Researcher: The target is a RidA family protein from a Chloroflexota bacterium: MPKKAINPDGLFKANFYSQGVRAGNTVFIAGQVGAVAAGTVAGGGNDFKAEAKQAMENIRKVVETAGGKMSDVVRLTCFMTDMGLGKDLYPAIEAAFPGVKPAVTAIVVKSLGSLTYKVEIEGTAVIE

The starting design is an 89-residue minibinder: MSKEEEAEKLGKEIEAAFDETEMSIREFAKQGDEAKVLLNVMYAENILDNARELFRKKGLTGKWLKEAEKKAKERIKENKELAERLLSQ

Modelled complex:
Amino acid sequence: MPKKAINPDGLFKANFYSQGVRAGNTVFIAGQVGAVAAGTVAGGGNDFKAEAKQAMENIRKVVETAGGKMSDVVRLTCFMTDMGLGKDLYPAIEAAFPGVKPAVTAIVVKSLGSLTYKVEIEGTAVIE
Amino acid sequence: MSKEEEAEKLGKEIEAAFDETEMSIREFAKQGDEAKVLLNVMYAENILDNARELFRKKGLTGKWLKEAEKKAKERIKENKELAERLLSQ
Repeated sequence: MPKKAINPDGLFKANFYSQGVRAGNTVFIAGQVGAVAAGTVAGGGNDFKAEAKQAMENIRKVVETAGGKMSDVVRLTCFMTDMGLGKDLYPAIEAAFPGVKPAVTAIVVKSLGSLTYKVEIEGTAVIE
Repeated sequence: MSKEEEAEKLGKEIEAAFDETEMSIREFAKQGDEAKVLLNVMYAENILDNARELFRKKGLTGKWLKEAEKKAKERIKENKELAERLLSQ
């Protein structure tokens, strides 16, 4: 099955992975943190709502660059650094995926890659 | 906004990214998390290419790109030296 690397403009890029991979009609979305293109976290680490919103926008960029849309997202796995963040994370998911209701797992981890990251979200989209 | 003002604004954003990797290196070293220290050195190394892309997209080539590259290389070296020092303690 041919595979296509998805590396949208406007996302911070790393040398060791792609932001997404499309294999047939399936898009694997690498974990998106709330970073802007310069590499800093939206809200400077002090505004989790801004961070969560930016993570969702980064997912949107990957899905749209792959030829899909947010309604094609069927799975999200969310890694957060504190369970209390759920009160802001779940509404951010609902706002980003109105009426879509993807399958969601949200768990707490000890830490993410940077001290300033409080959430990282990976996903899967199926494009018709 | 003038090209000089745009370059200064973008330069401050790039410096903030290096401040984040430096802060993470210090904290993860304090926690004894060597893997996360090294990960943030890799993040710092990746900032250079992202800075190049951002400067070029804004038409900030020539002297502005050259200065941004020089500063980024200096910050990468500083982050690497910091990580080496903290991991040797």

Where do they meet?

Modeller: On target loops around D9 to Y17, A37 to T40 and S111 to T116. The binder's first helix lies against target S114 to T116, while its second runs from target S111 past F16 and F12 to D9. Every structure and binding effect here is computed, not measured.

Researcher: Does E13D/M23L/S24G make the starting design bind better?

Modeller: No, it is predicted to bind worse. Binder S24 hydrogen-bonds to target S114 and the L115 backbone, which glycine does not. Leucine at 23 only grazes target L115, where methionine packs, and binder position 13 stays peripheral. The lost hydrogen bonds are a plausible cause, but the mutations are not separated.

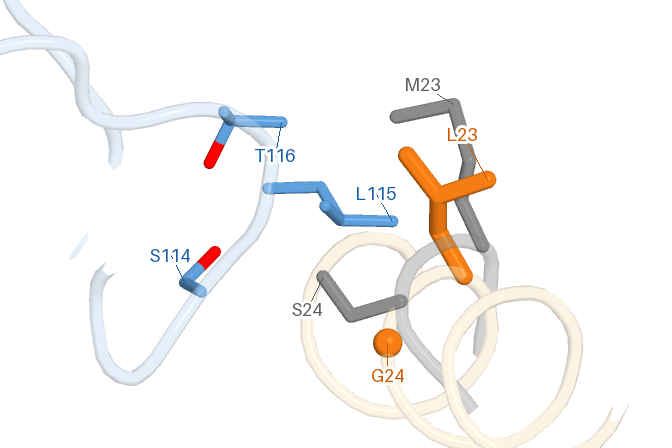
S24G and M23L beside target S114, L115 and T116, with old side chains gray, new ones orange and target residues blue. Only one of the repeated predictions is pictured each time, with dashes for its possible hydrogen bonds; a bond that most other predictions lack is treated as absent in the text.

Researcher: Relative to the parent sequence, is N50D tighter or looser?

Modeller: Looser, in the prediction. Binder N50, on the second helix, packs on target F12 and K13 and bonds to the K13 backbone. Aspartate instead rests against target A38. It lacks asparagine's hydrogen-bond donor, which may be what this backbone needs.

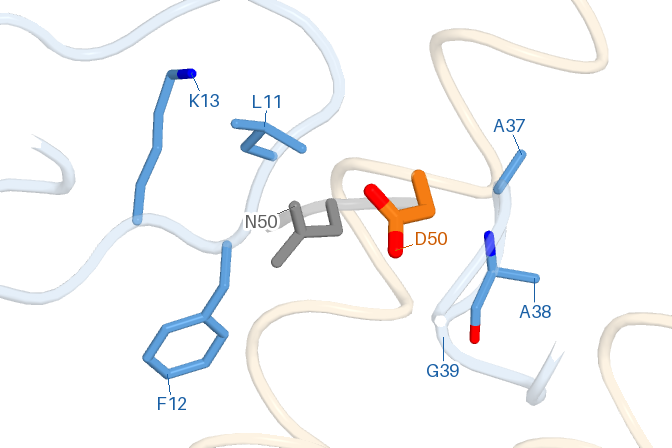
N50D near target F12, K13, A37 and A38.

Researcher: How does M23S/E27F look?

Modeller: Unremarkable, with predicted binding about unchanged, so the parent stays. Serine at 23 gives up most of methionine's contact with target L115, while phenylalanine at 27 packs there as glutamate does. Either both matter little or they offset each other.

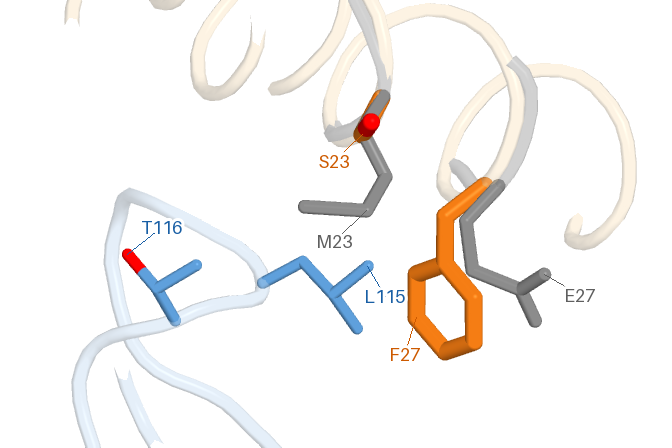
E27F and M23S beside target L115 and T116.

Researcher: Characterise the outcome of S24N/I47Q.

Modeller: Improved predicted binding, making this the new parent sequence. Asparagine at 24 keeps the hydrogen bonds to target S114 and the L115 backbone, and adds packing on S114. Glutamine at 47 trades isoleucine's packing on target F12 for a bond to the A38 backbone. Amides suit exposed loop backbone, though either mutation could supply the gain.

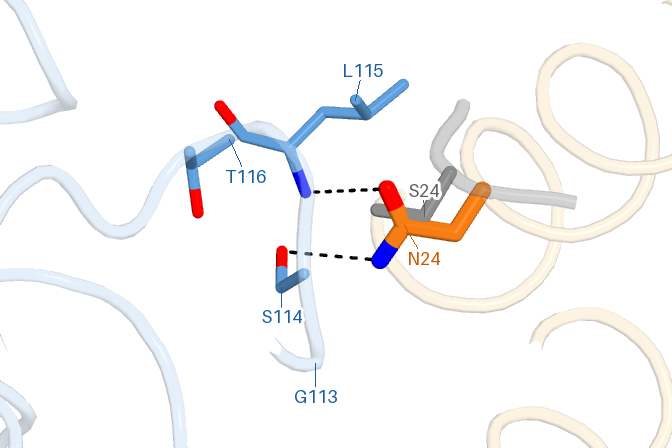
S24N beside target G113 to T116.

Researcher: What does E20S/N46M do to binding?

Modeller: It weakens modelled binding greatly. Binder E20 bonds to target S114 and T116, whereas serine makes no lasting contact. Binder N46 bonds to target N15 and the backbone of K13 and N15; methionine retains only packing on F12 and A14. Both helices lose polar contacts, so this round cannot divide the blame.

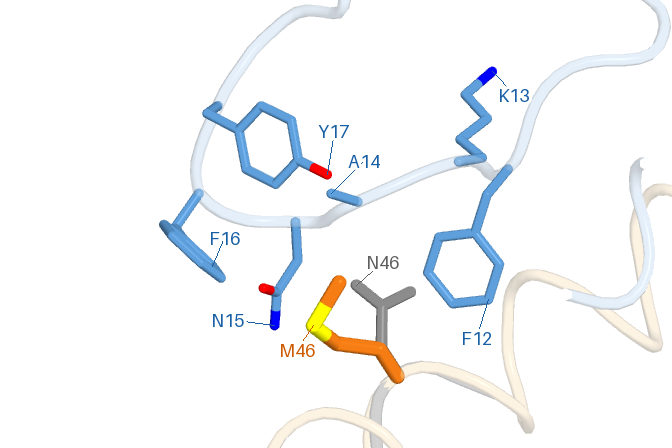
N46M against the target loop from F12 to Y17.

Researcher: I only have budget for improvements. Does N24V qualify?

Modeller: It doesn't; predicted binding falls sharply. No reliable bound arrangement emerges, so the new contacts are unknown. Valine's side chain cannot reproduce the hydrogen bonds to target S114 and L115, which suggests they help seat the first helix.

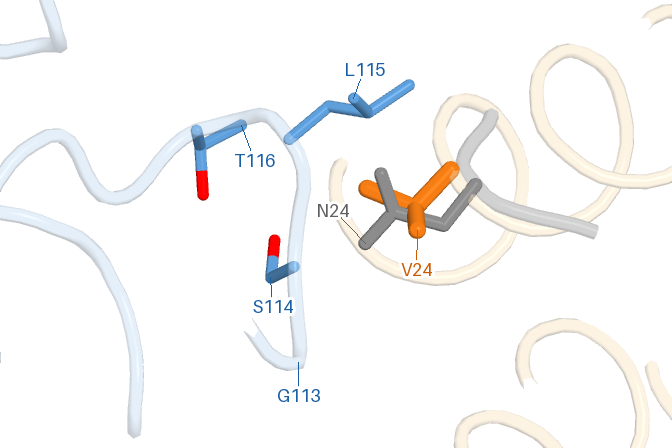
N24V near target G113 to T116.

Researcher: Does M42Y make it bind better?

Modeller: No, the prediction is worse. Methionine and tyrosine at this second-helix position both pack on target F16, so the contacts leave the drop unexplained.

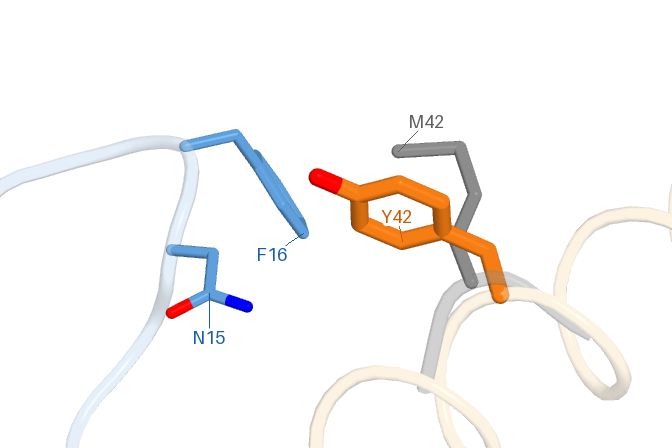
M42Y beside target N15 and F16.

Researcher: Is E20D/F28N tighter or looser than the parent?

Modeller: Neither; expected affinity roughly matches, and the parent stays. The shorter aspartate loses glutamate's bonds to target S114 and T116, and asparagine at 28 only brushes L115. Meanwhile binder M23 and N24 gain packing on target L115, which may compensate.

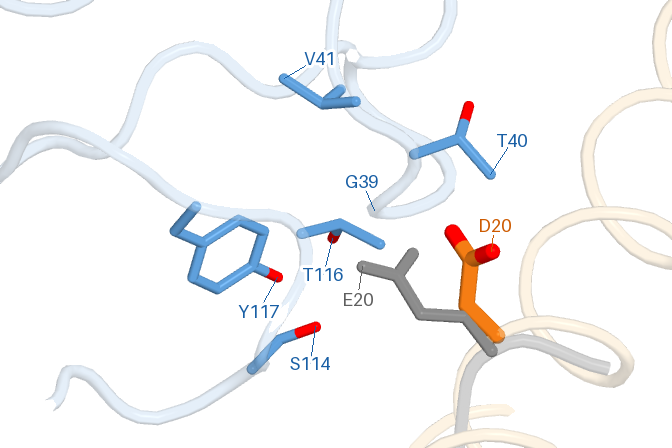
E20D near target T40, S114 and T116.

Researcher: How does F28E look?

Modeller: Predicted binding is essentially level, so it isn't kept. Glutamate packs on target L115 as phenylalanine does, suggesting that no ring is needed. Binder N24 also loses its bond to the target L115 backbone and gains one to T116, so its partners can apparently shift.

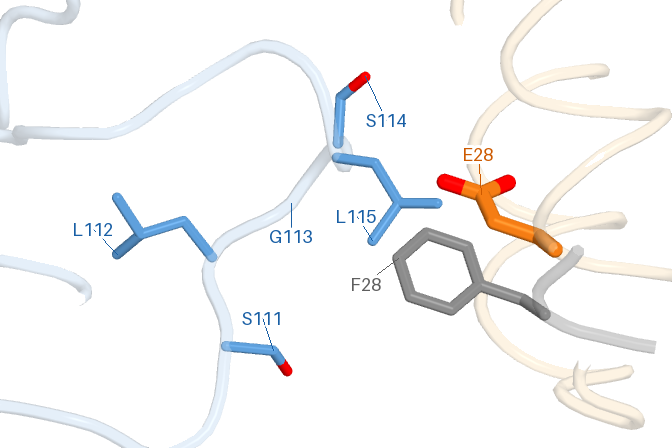
F28E beside target S111 to L115.

Researcher: What is the binding outcome of N46S?

Modeller: Predicted binding improves, and this becomes the parent. Serine keeps the packing on target F12, A14 and N15 and the N15 backbone bond, while shedding asparagine's other hydrogen bonds. Binder L39 and Y43 now pack on target F16. The smaller side chain may let the helix settle better against this loop.

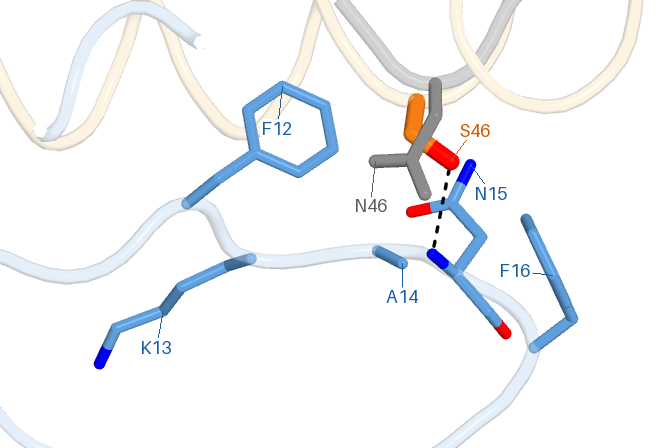
N46S against target F12 to F16.

Researcher: What does E20D/Y43F/D49N do?

Modeller: It strengthens predicted binding, and all three carry forward. Asparagine at 49 bonds to target N15, which aspartate only skims. Phenylalanine at 43 packs on target F16 like tyrosine, without the hydroxyl. Aspartate at 20 again loses the bonds to target S114 and T116. The new N15 bond could explain the gain, but no mutation is isolated.

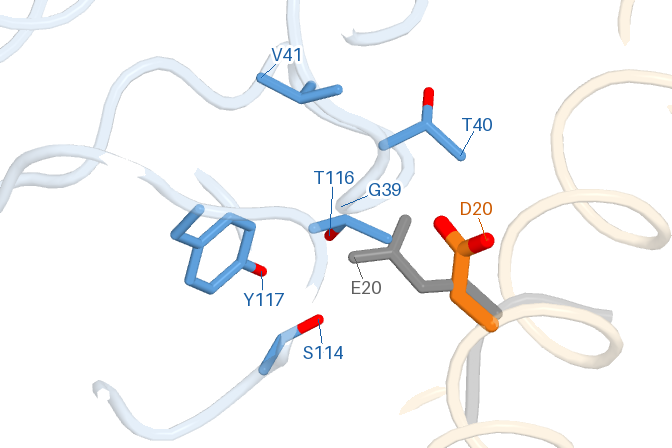
E20D near target T40, V41, S114 and T116.

Researcher: Does E27R/L39A qualify for my budget?

Modeller: It doesn't; modelled binding goes down. Arginine at 27 still packs on target L115, although binder M23 stops doing so. Alanine at 39 loses leucine's contact with target F16. Less nonpolar packing is a plausible cause, but the charge reversal could also contribute.

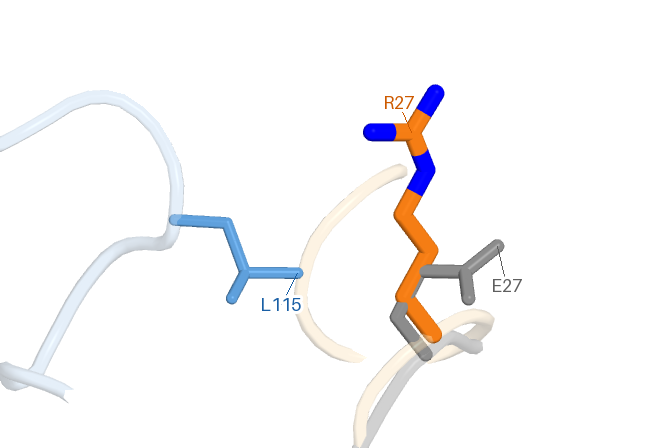
E27R beside target L115.

Researcher: Does E45I improve binding?

Modeller: No, predicted binding stays about the same, and the parent stands. Both side chains have only marginal contact with target N15. Binder E53 loses its salt bridge to target K13, but also its proximity to the like-charged D9, and those effects might cancel.

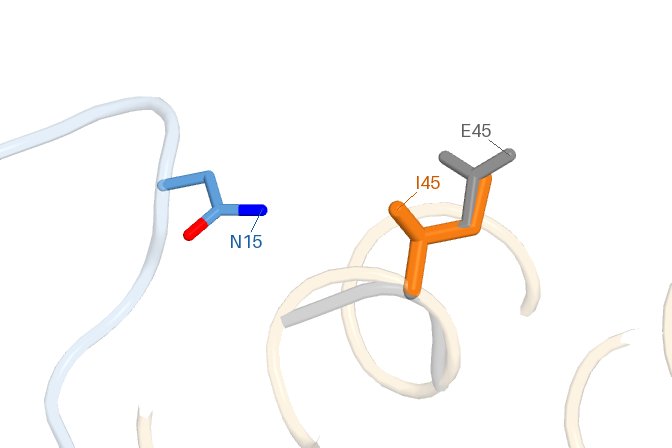
E45I near target N15.

Researcher: Is S46M tighter or looser?

Modeller: Much looser, by prediction. Methionine packs on target F12, A14, N15 and now F16, but loses the N15 backbone bond, and binder L39 comes off target F16. This time methionine is the only change, suggesting that nonpolar bulk fits poorly here despite touching more of the loop.

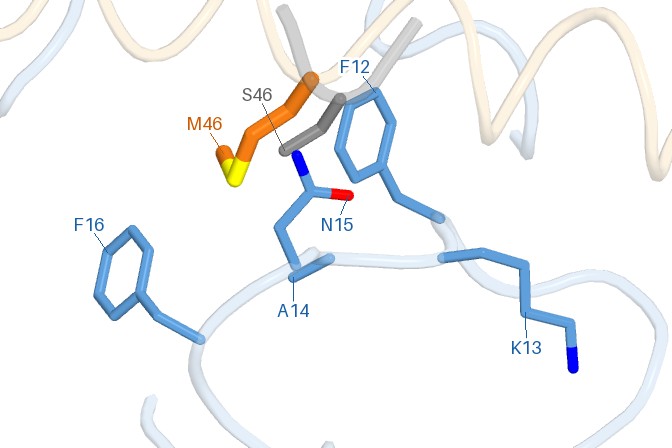
S46M against target F12 to F16.

Researcher: How does M42L/S46D/N49D look?

Modeller: Poor; predicted binding deteriorates. Leucine at 42 still packs on target F16. Aspartate at 46 keeps the target N15 backbone bond and also bonds to its side chain, while aspartate at 49 loses its N15 bond. Binder L39 again leaves target F16. Added negative charge or disturbed packing could be responsible.

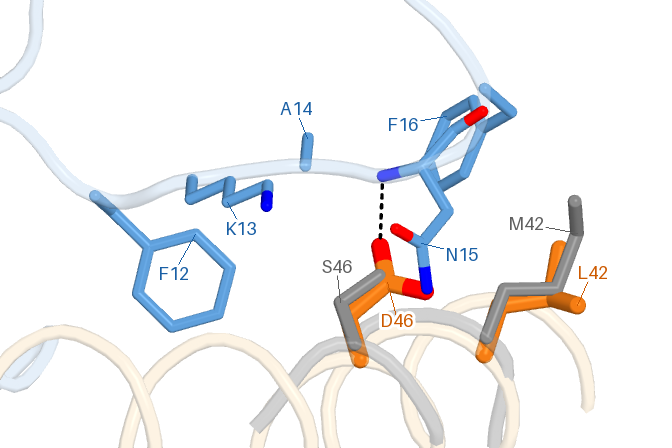
S46D and M42L beside target F12 to F16.

Researcher: Characterise E13Y/S46G/N50Q.

Modeller: Severely impaired binding is predicted. Tyrosine at binder position 13 stays peripheral. Glycine at 46 loses serine's packing and target N15 backbone bond, and glutamine at 50 loses asparagine's bonds to the target K13 and A37 backbone. Binder Q47 and N49 lose their hydrogen bonds too. The second helix's polar network seems to unravel, with no single culprit established.

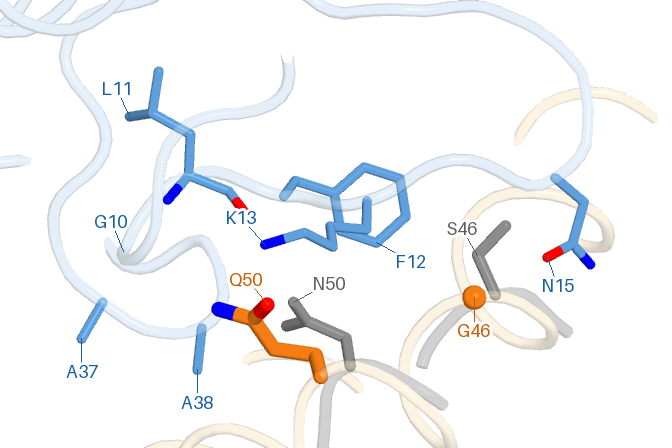
N50Q and S46G near target F12, K13, N15, A37 and A38.

Researcher: Which design is best overall?

Modeller: The one carrying E20D/S24N/Y43F/N46S/I47Q/D49N. It has a confidently modelled interface and is predicted to bind far better than the start: MSKEEEAEKLGKEIEAAFDDTEMNIREFAKQGDEAKVLLNVMFAESQLNNARELFRKKGLTGKWLKEAEKKAKERIKENKELAERLLSQ

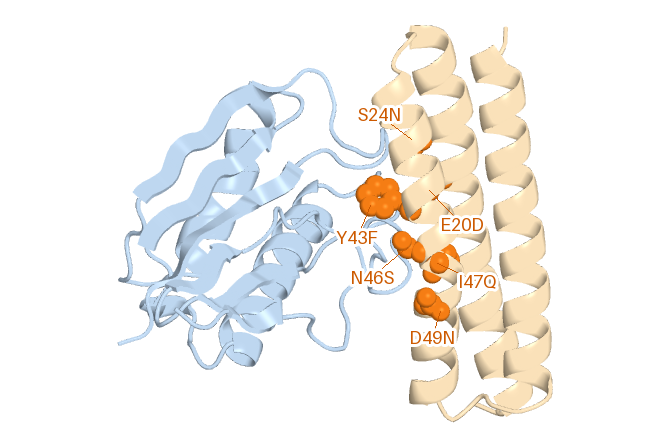
The whole final complex, with the target pale blue, the binder pale orange and side chains that differ from the start as orange spheres.

Researcher: So what does this target want from a binder?

Modeller: The predictions favor neutral polar side chains that bond to its loops. Binder position 24 suits asparagine, facing target S114 and L115. Position 46 suits a small serine against the target N15 backbone, and 50 suits asparagine against the K13 and A37 backbone. Binder Q47 and N49 add bonds to target A38 and N15, though each arrives alongside other mutations.

Nonpolar binder residues L39, M42 and F43 cover target F16, and L54 packs on A37 and A38. Binder K36, N40, E53 and K57 also make polar contacts, but their importance is untested. Binder positions 28 and 45 appear tolerant, as does 20 to a shorter acid.

The predictions argue most clearly against valine at 24, tyrosine at 42, methionine at 46 and aspartate at 50. Glycine at 24 or 46, alanine at 39, aspartate at 46 and glutamine at 50 are also suspect, though only from combined mutations.